Design review of a minibinder against inosine-5'-monophosphate dehydrogenase

The target is inosine-5'-monophosphate dehydrogenase from Nitrososphaerota, possibly a single domain of it.

Target sequence: MIRIPELTQIRKHREELKLNQRQLAKKCDIQPSYLNMIENGNCDPSYKVLVKISKVINSEMQKNLNKLITADKIFIKNLVTAKRGDSLDDTVKIMKRNDFSQIPVTDSHGCVGLITEDSMVNYIKTHGDISFSTVKVKDAMEVPPPSIDVDSKIDSSIMELLYDSRCVLVTNKGKLCGIITKIDAIRGLMKK

Starting binder: ESELRRRLQRRIREFEAEGDEDARLIAYIFDRALQHPDGDVDVEVLLEVIERAMERYRRRRRQ

This is the structural model for those sequences.
Amino acid sequence: MIRIPELTQIRKHREELKLNQRQLAKKCDIQPSYLNMIENGNCDPSYKVLVKISKVINSEMQKNLNKLITADKIFIKNLVTAKRGDSLDDTVKIMKRNDFSQIPVTDSHGCVGLITEDSMVNYIKTHGDISFSTVKVKDAMEVPPPSIDVDSKIDSSIMELLYDSRCVLVTNKGKLCGIITKIDAIRGLMKK
Amino acid sequence: ESELRRRLQRRIREFEAEGDEDARLIAYIFDRALQHPDGDVDVEVLLEVIERAMERYRRRRRQ
């Protein structure tokens, strides 16, 4: 939500909303040439005009948010998990059979970690010569990924979570029910 | 770096072809990790690890 934008930000917000100048000008009840001059810094609009533009931008941003899908529409419902005591070799077999690159690790308290192809490589790097049949998931797993509620809207903020994490877990009333990857989040954002 | 990466890829294929099931699973994980766009893989360390594992595997088969 923006309040009153600086003149240089009006073009940025218009482009984020995927509106051309004619479309935004129509919604603001101003001439397109006037909006063009405002965006280029070629005139100083009145405070009343800036407030009107700001209200239209905020209304359009809210309309786009309301069109976003919720996490329950894109997550994988039949989640495969591993236990802390599972061996790496059995875990790799599951990854290979299902073409998974990551598996949440759970116990009676919930998700306690994430086992990934990279975390197994990192374990080998730090421990040298190992056998996957003797190493347990708990010893090679990463910290648990962040989670969101099943009713959460999929917007650009999920990409911020996925910048720092390989996936985002989906919970329903505290219970793990799904997982979202970068590709799943991109697909959800693109369905608009 | 790209020469070490190619050498590692060759060793992964060799290990996969010569190894038992455990070796094939390790080779699979190394190969997948090298394909990750966001992976931070120390190729020199991984090459040393897989070459040592191949040597141990070959020694055991001769006994």
């Amino acid at each position: 939500m923006i309040r009153i934008p600086e003149l240089t930000q009006i073009r940025k917000h218009r482009e984020e909303l995927k509106l051309n100048q004619r479309q935004l000008a129509k919604k603001c009840d101003i001439q397109p040439s006037y909006l063009n001059m405002i965006e280029n810094g070629n005139c100083d609009p009145s405070y009343k005009v800036l407030v009107k533009i700001s209200k239209v931008i905020n209304s359009e941003m809210q309309k786009n948010l309301n069109k976003l899908i919720t996490a329950d529409k894109i997550f994988i419902k039949n989640l495969v998990t591993a236990k802390r005591g599972d061996s790496l070799d059995d875990t790799v077999k599951i990854m290979k059979r299902n073409d998974f690159s990551q598996i949440p690790v759970t116990d009676s308290h919930g998700c306690v970690g994430l086992i990934t192809e990279d975390s197994m490589v990192n374990y080998i790097k730090t421990h040298g010569d190992i056998s996957f049949s003797t190493v347990k998931v708990k010893d090679a797993m990463e910290v648990p990924p962040p989670s969101i509620d099943v009713d959460s809207k999929i917007d650009s903020s999920i990409m911020e979570l996925l910048y720092d994490s390989r996936c985002v877990l989906v919970t329903n009333k505290g219970k793990l029910c799904g997982i979202i990857t970068k590709i799943d989040a991109i697909r959800g954002l693109m369905k608009k | 770096e790209s020469e070490l990466r190619r050498r590692l890829q060759r060793r992964i294929r060799e290990f996969e072809a010569e190894g038992d099931e455990d070796a094939r699973l390790i080779a699979y994980i190394f190969d997948r990790a090298l394909q990750h766009p966001d992976g931070d893989v120390d190729v020199e360390v991984l090459l040393e690890v897989i070459e040592r594992a191949m040597e141990r595997y070959r020694r055991r088969r001769r006994q």

All structures and binding outcomes here are computed predictions, not measurements.

The first mutant carries E21F, D40Q and L46F. In the starting binder, Glu21 rests against the target's Lys93 and Leu46 against its Lys125, while Asp40, in a loop, has no steady partner. Predicted binding is much weaker, and the mutant cannot be placed reliably. The phenylalanines may fit poorly beside the lysines, but the three mutations cannot be separated.

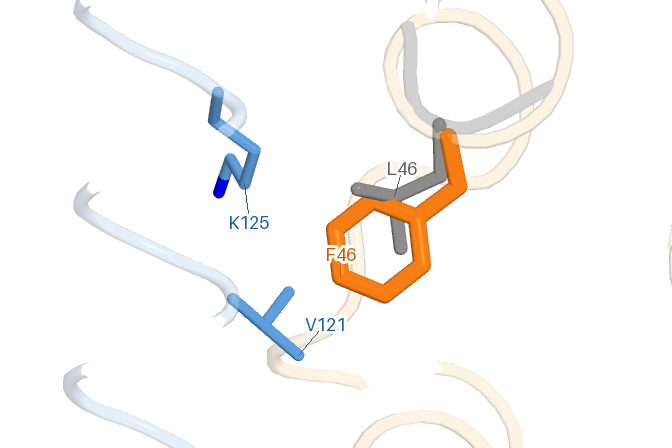
L46F overlaid on the starting pose near target Val121 and Lys125, with the old side chain gray, the new orange and target residues blue. Only one of the repeated predictions is pictured each time, with dashes for its possible hydrogen bonds; some don't hold up in repeat predictions, and the text doesn't count them.

H36E and D38E alter the binder's loop, where His36 hydrogen-bonds to the target's Glu117 and Asp118 and Asp38 makes no lasting contact. This mutant comes out behind the start in the prediction. Its pose is uncertain, though a glutamate at 36 would plausibly repel those two acids.

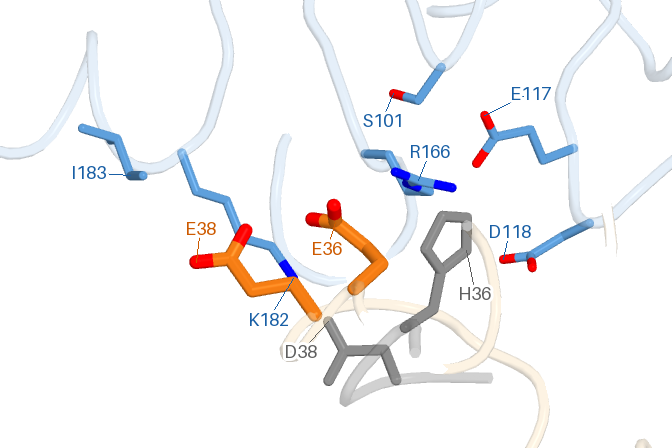
H36E and D38E with target Glu117, Asp118 and Arg166.

H36R replaces the same histidine, together with V49S in helix 3, where the binder's valine touches target Ile124. The modelled interaction gets stronger, making this the running best. Arg36 forms a salt bridge with target Asp118, despite lying near target Arg166, and Ser49 meets target Lys125. The binder's Arg32 and Arg60 gain hydrogen bonds to the target's Ser101 and Ile130 backbone, respectively. A positive charge probably suits the acidic patch, although the serine's share is unknown.

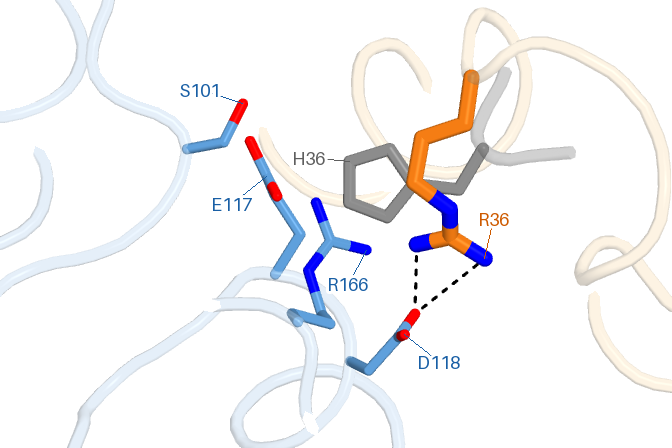
H36R with target Glu117, Asp118 and Arg166.

V41M in the loop and R52Q in helix 3 replace binder residues with no steady target contact. The pair comes out ahead in the prediction and is carried forward. Met41 lies against the target's Val121 and Asn122, whereas Gln52 only grazes its Lys125. Among other gains, binder Arg36 pairs with target Glu117. The likeliest explanation is that methionine reaches surface the shorter valine cannot.

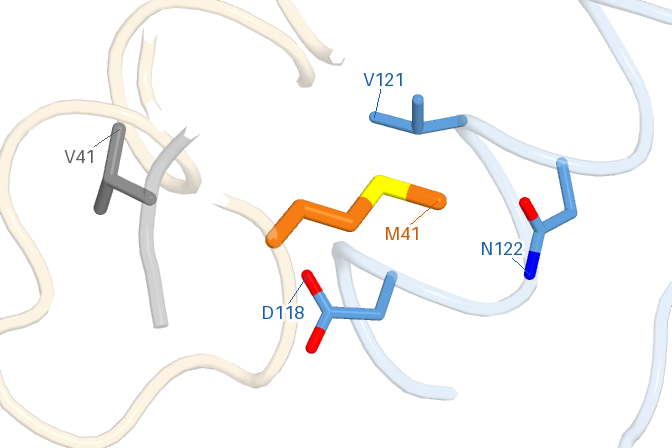
V41M with target Asp118, Val121 and Asn122.

Next come F30H and S49M. The binder's Phe30, in helix 2, covers target Val121 and Ile124, and its Ser49 touches target Lys125. Predicted binding is far weaker than for the running best, with no dependable pose. Polar histidine may cover that hydrophobic patch poorly, or methionine may crowd the lysine.

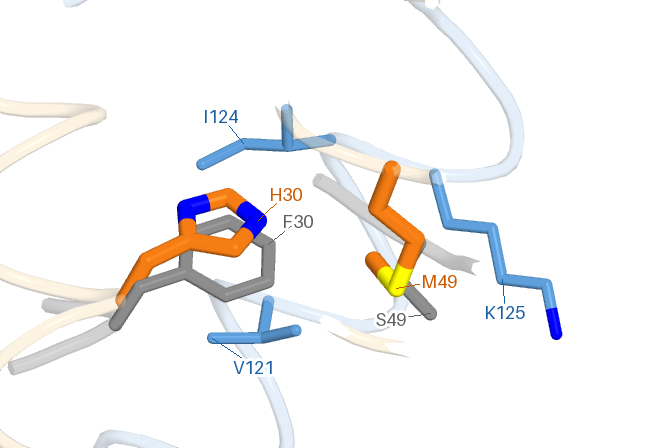
F30H and S49M with target Val121, Ile124 and Lys125.

Another mutant combines R36Q, L46V and E48D. Beforehand, binder Arg36 pairs with target Glu117 and brushes target Arg166, Leu46 contacts target Val121, and Glu48 has no regular partner. The modelled interaction gets much weaker. No clear pose emerges, but losing the salt bridge and shortening the leucine could both contribute.

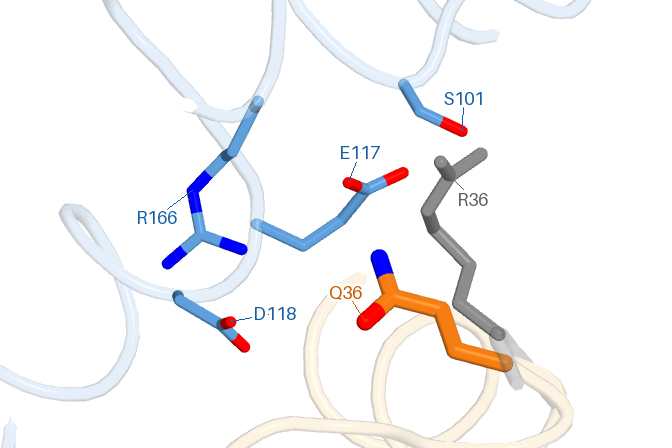
R36Q with target Glu117, Asp118 and Arg166.

D22L and F30G both fall in helix 2. Binder Asp22 touches target Ser131 and hydrogen-bonds to the backbone of target Phe132, while Phe30 lies over the target's Val121 and Ile124. The mutant falls far behind in the prediction and has no convincing placement. Leucine's side chain cannot make that hydrogen bond, and glycine removes the ring and tends to loosen helices, so either could be responsible.

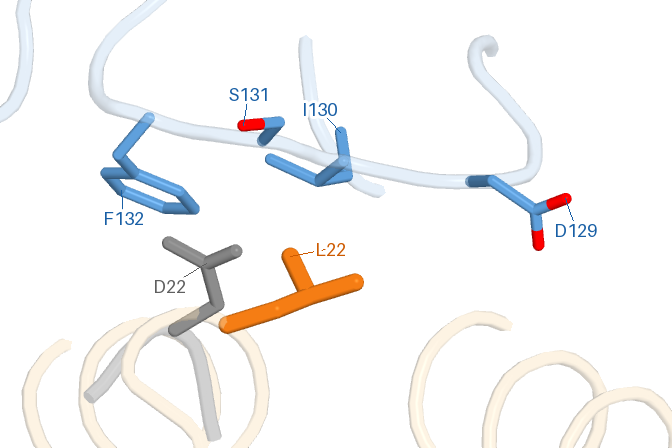
D22L overlaid on the running best's pose, near target Ser131 and Phe132.

L25I and I29L exchange isomers along helix 2. Binder Leu25 contacts the target's Asp89, Val92 and Phe132, and Ile29 contacts its Val92, Met120, Ile124 and Phe132. Predicted binding is stronger, and both mutations join the running best. Ile25 keeps the same partners, while Leu29 settles against target Glu117 and Met120. The binder loses its links from Glu21 to target Lys93 and from Arg32 to target Ser101, so the contacts do not readily explain the gain.

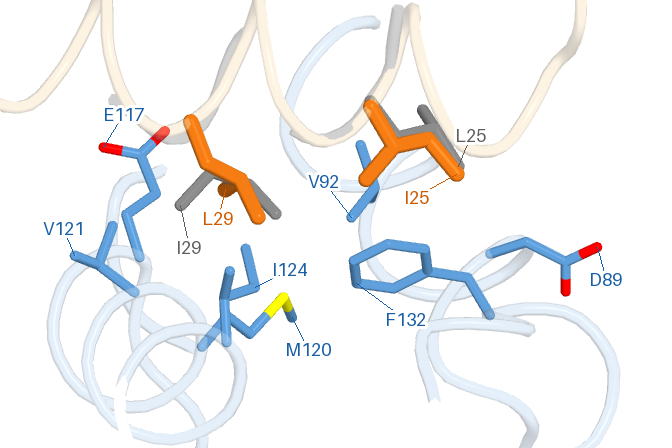
L25I and I29L with target Asp89, Val92, Glu117, Met120 and Phe132.

D22S and I25R change two binder residues that touch target Phe132: Asp22 bonds to its backbone, and Ile25 also meets target Asp89 and Val92. In the prediction, this mutant comes out far behind. Arg25 gains a salt bridge to target Asp89 but sits near the positive target Lys93, and Ser22 only skims the target's Ile130 and Phe132. The lost hydrogen bond and the repulsion probably outweigh the new ion pair.

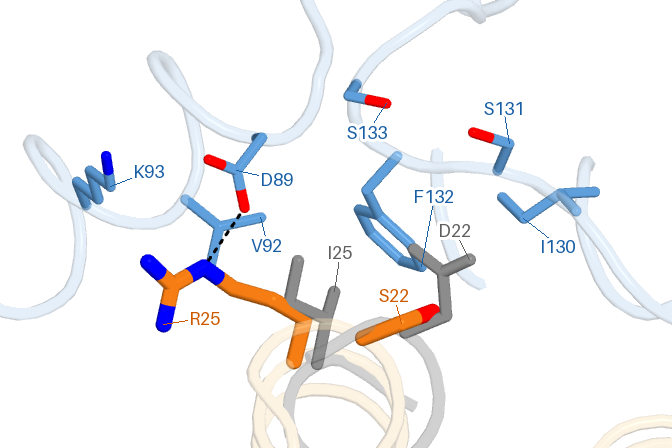
D22S and I25R with target Asp89, Lys93, Ser131 and Phe132.

With R32F and M41A, the binder residues replaced are Arg32, which forms salt bridges with target Asp99 and Glu117, and Met41, which rests on target Val121 and Asn122. The modelled interaction becomes far weaker, leaving the pose unresolved. Phenylalanine cannot pair with the acids and alanine lacks methionine's reach, so both are plausible causes.

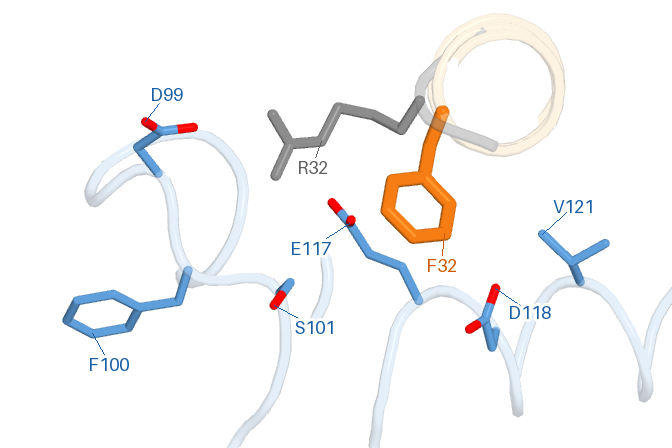
R32F with target Asp99, Ser101 and Glu117.

I25R is then paired with D40S. Binder Ile25 sits against target Asp89, Val92 and Phe132, and Asp40 now forms a salt bridge with target Arg166, close to the target's acidic Asp118 and Glu142. Predicted binding is weaker. Ser40 trades its salt bridge for a hydrogen bond to target Asp118. Arg25 again pairs with target Asp89, this time near the target's Lys93 and Lys96, which suggests that the site is too positive for arginine, though neither mutant isolates it.

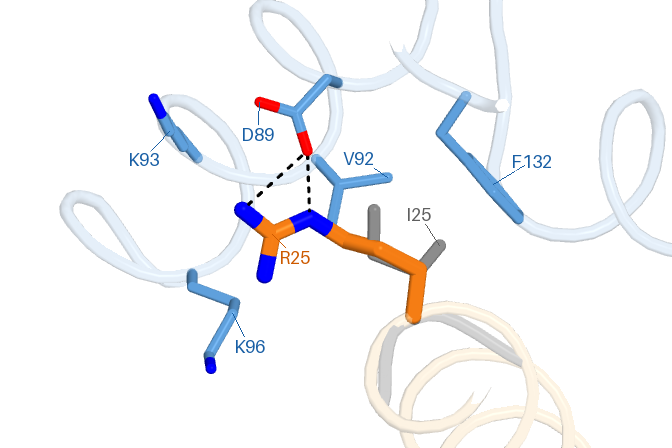
I25R with target Asp89, Val92, Lys93, Lys96 and Phe132.

The next mutant has I26E and F30W. In helix 2, Ile26 touches target Phe132 and Phe30 spans target Val121 and Ile124. The prediction puts it far behind the running best. Glu26 lies against the target's Ile124 and Phe132, Trp30 keeps only target Val121, and binder Met41 and Ser49 lose contacts. A charge on hydrophobic surface is probably costly, and the larger ring may shift the binder.

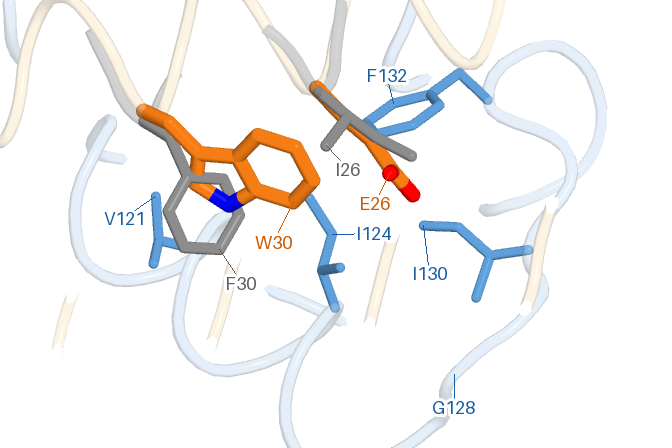
I26E and F30W with target Val121, Ile124 and Phe132.

E21Q and F30R replace binder Glu21, now only grazing target Lys93, and the ring over target Val121 and Ile124. Much weaker binding is predicted, and no trustworthy pose results. Since Glu21 makes so little contact, the arginine facing nonpolar residues is the likelier cause.

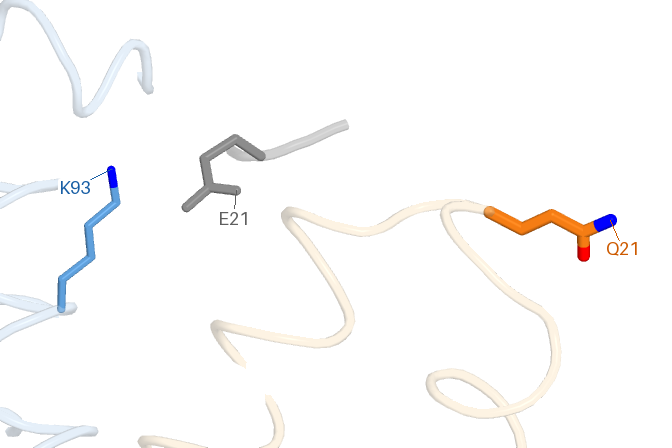
E21Q overlaid on the running best's pose, beside target Lys93.

D22S and D40S now appear together, at the binder aspartates that engage the target's Phe132 backbone and Arg166. The modelled interaction weakens sharply. Ser22 has no steady contact, and Ser40 scarcely reaches target Asp118. Every mutant lacking Asp22 falls far behind, which points to its hydrogen bond, although it never changes alone.

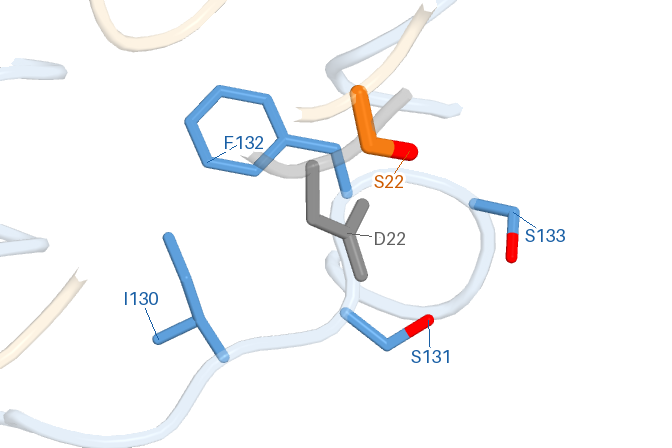
D22S with target Ile130, Ser131, Phe132 and Ser133.

A33L in helix 2 comes with V45T and S49V in helix 3. Binder Ala33 lightly touches target Asp118 and Val121, while Val45 grazes target Lys125 and Ser49 rests on it. This mutant comes out ahead in the prediction and becomes the running best. Leu33 fits against the target's Glu117, Asp118 and Val121, and Thr45 and Val49 keep their predecessors' contacts, though binder Phe30 leaves target Ile124. Leucine plausibly fills space that alanine leaves open. The return to Val49 also suggests that serine there is dispensable.

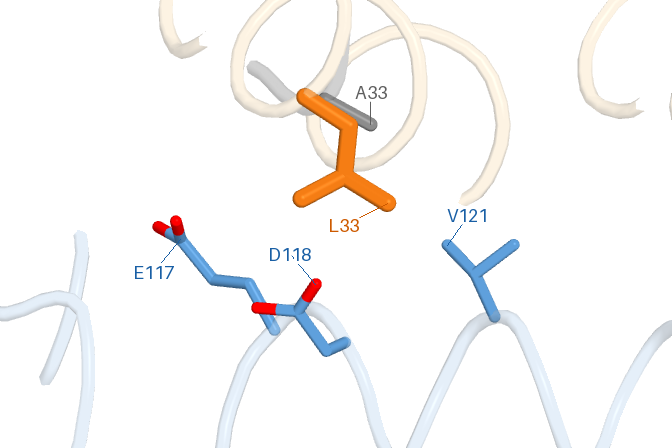
A33L with target Glu117, Asp118 and Val121.

That mutant is the best design overall, with far stronger predicted binding than the start. It carries L25I, I29L, A33L, H36R, V41M, V45T and R52Q, and its interface is modelled with confidence.

Final binder: ESELRRRLQRRIREFEAEGDEDARIIAYLFDRLLQRPDGDMDVETLLEVIEQAMERYRRRRRQ

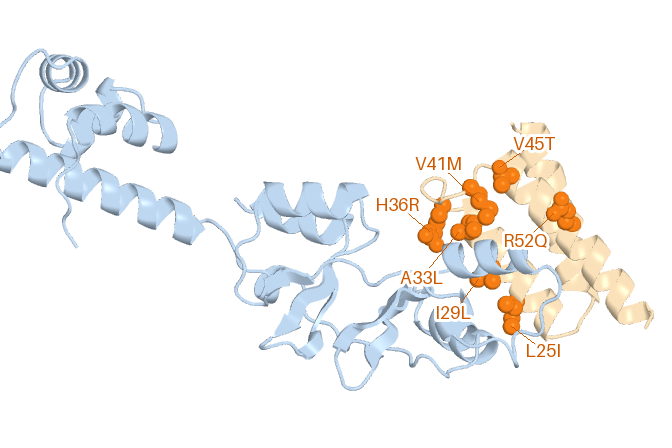
The final complex, with the target pale blue, the binder pale orange and side chains that differ from the start as orange spheres.

Against this target, the predictions favor a hydrophobic face on helix 2, with the binder's Ile25, Ile26, Leu29, Phe30 and Leu33 covering the target's Val92, Met120, Val121 and Phe132. Binder Tyr28 extends that face to target Lys96, and a long nonpolar side chain at 41 reaches target Val121 and Asn122. They also favor aspartate at 22 for the target's Phe132 backbone, and arginines at 32 and 36 for its Asp99, Glu117 and Asp118. Around the edge, binder Asp40 pairs with target Arg166, Val49 meets target Lys125, Arg56 bonds to the backbone of target Ile124, and Arg60 pairs with target Asp129.

Because the mutations come in groups, each positional lesson is an inference. With that limit, the predictions favor keeping the binder's Asp22 and the positive charges at 32 and 36, and avoiding arginine at 25, glutamate at 26, and histidine, glycine, tryptophan or arginine in place of Phe30.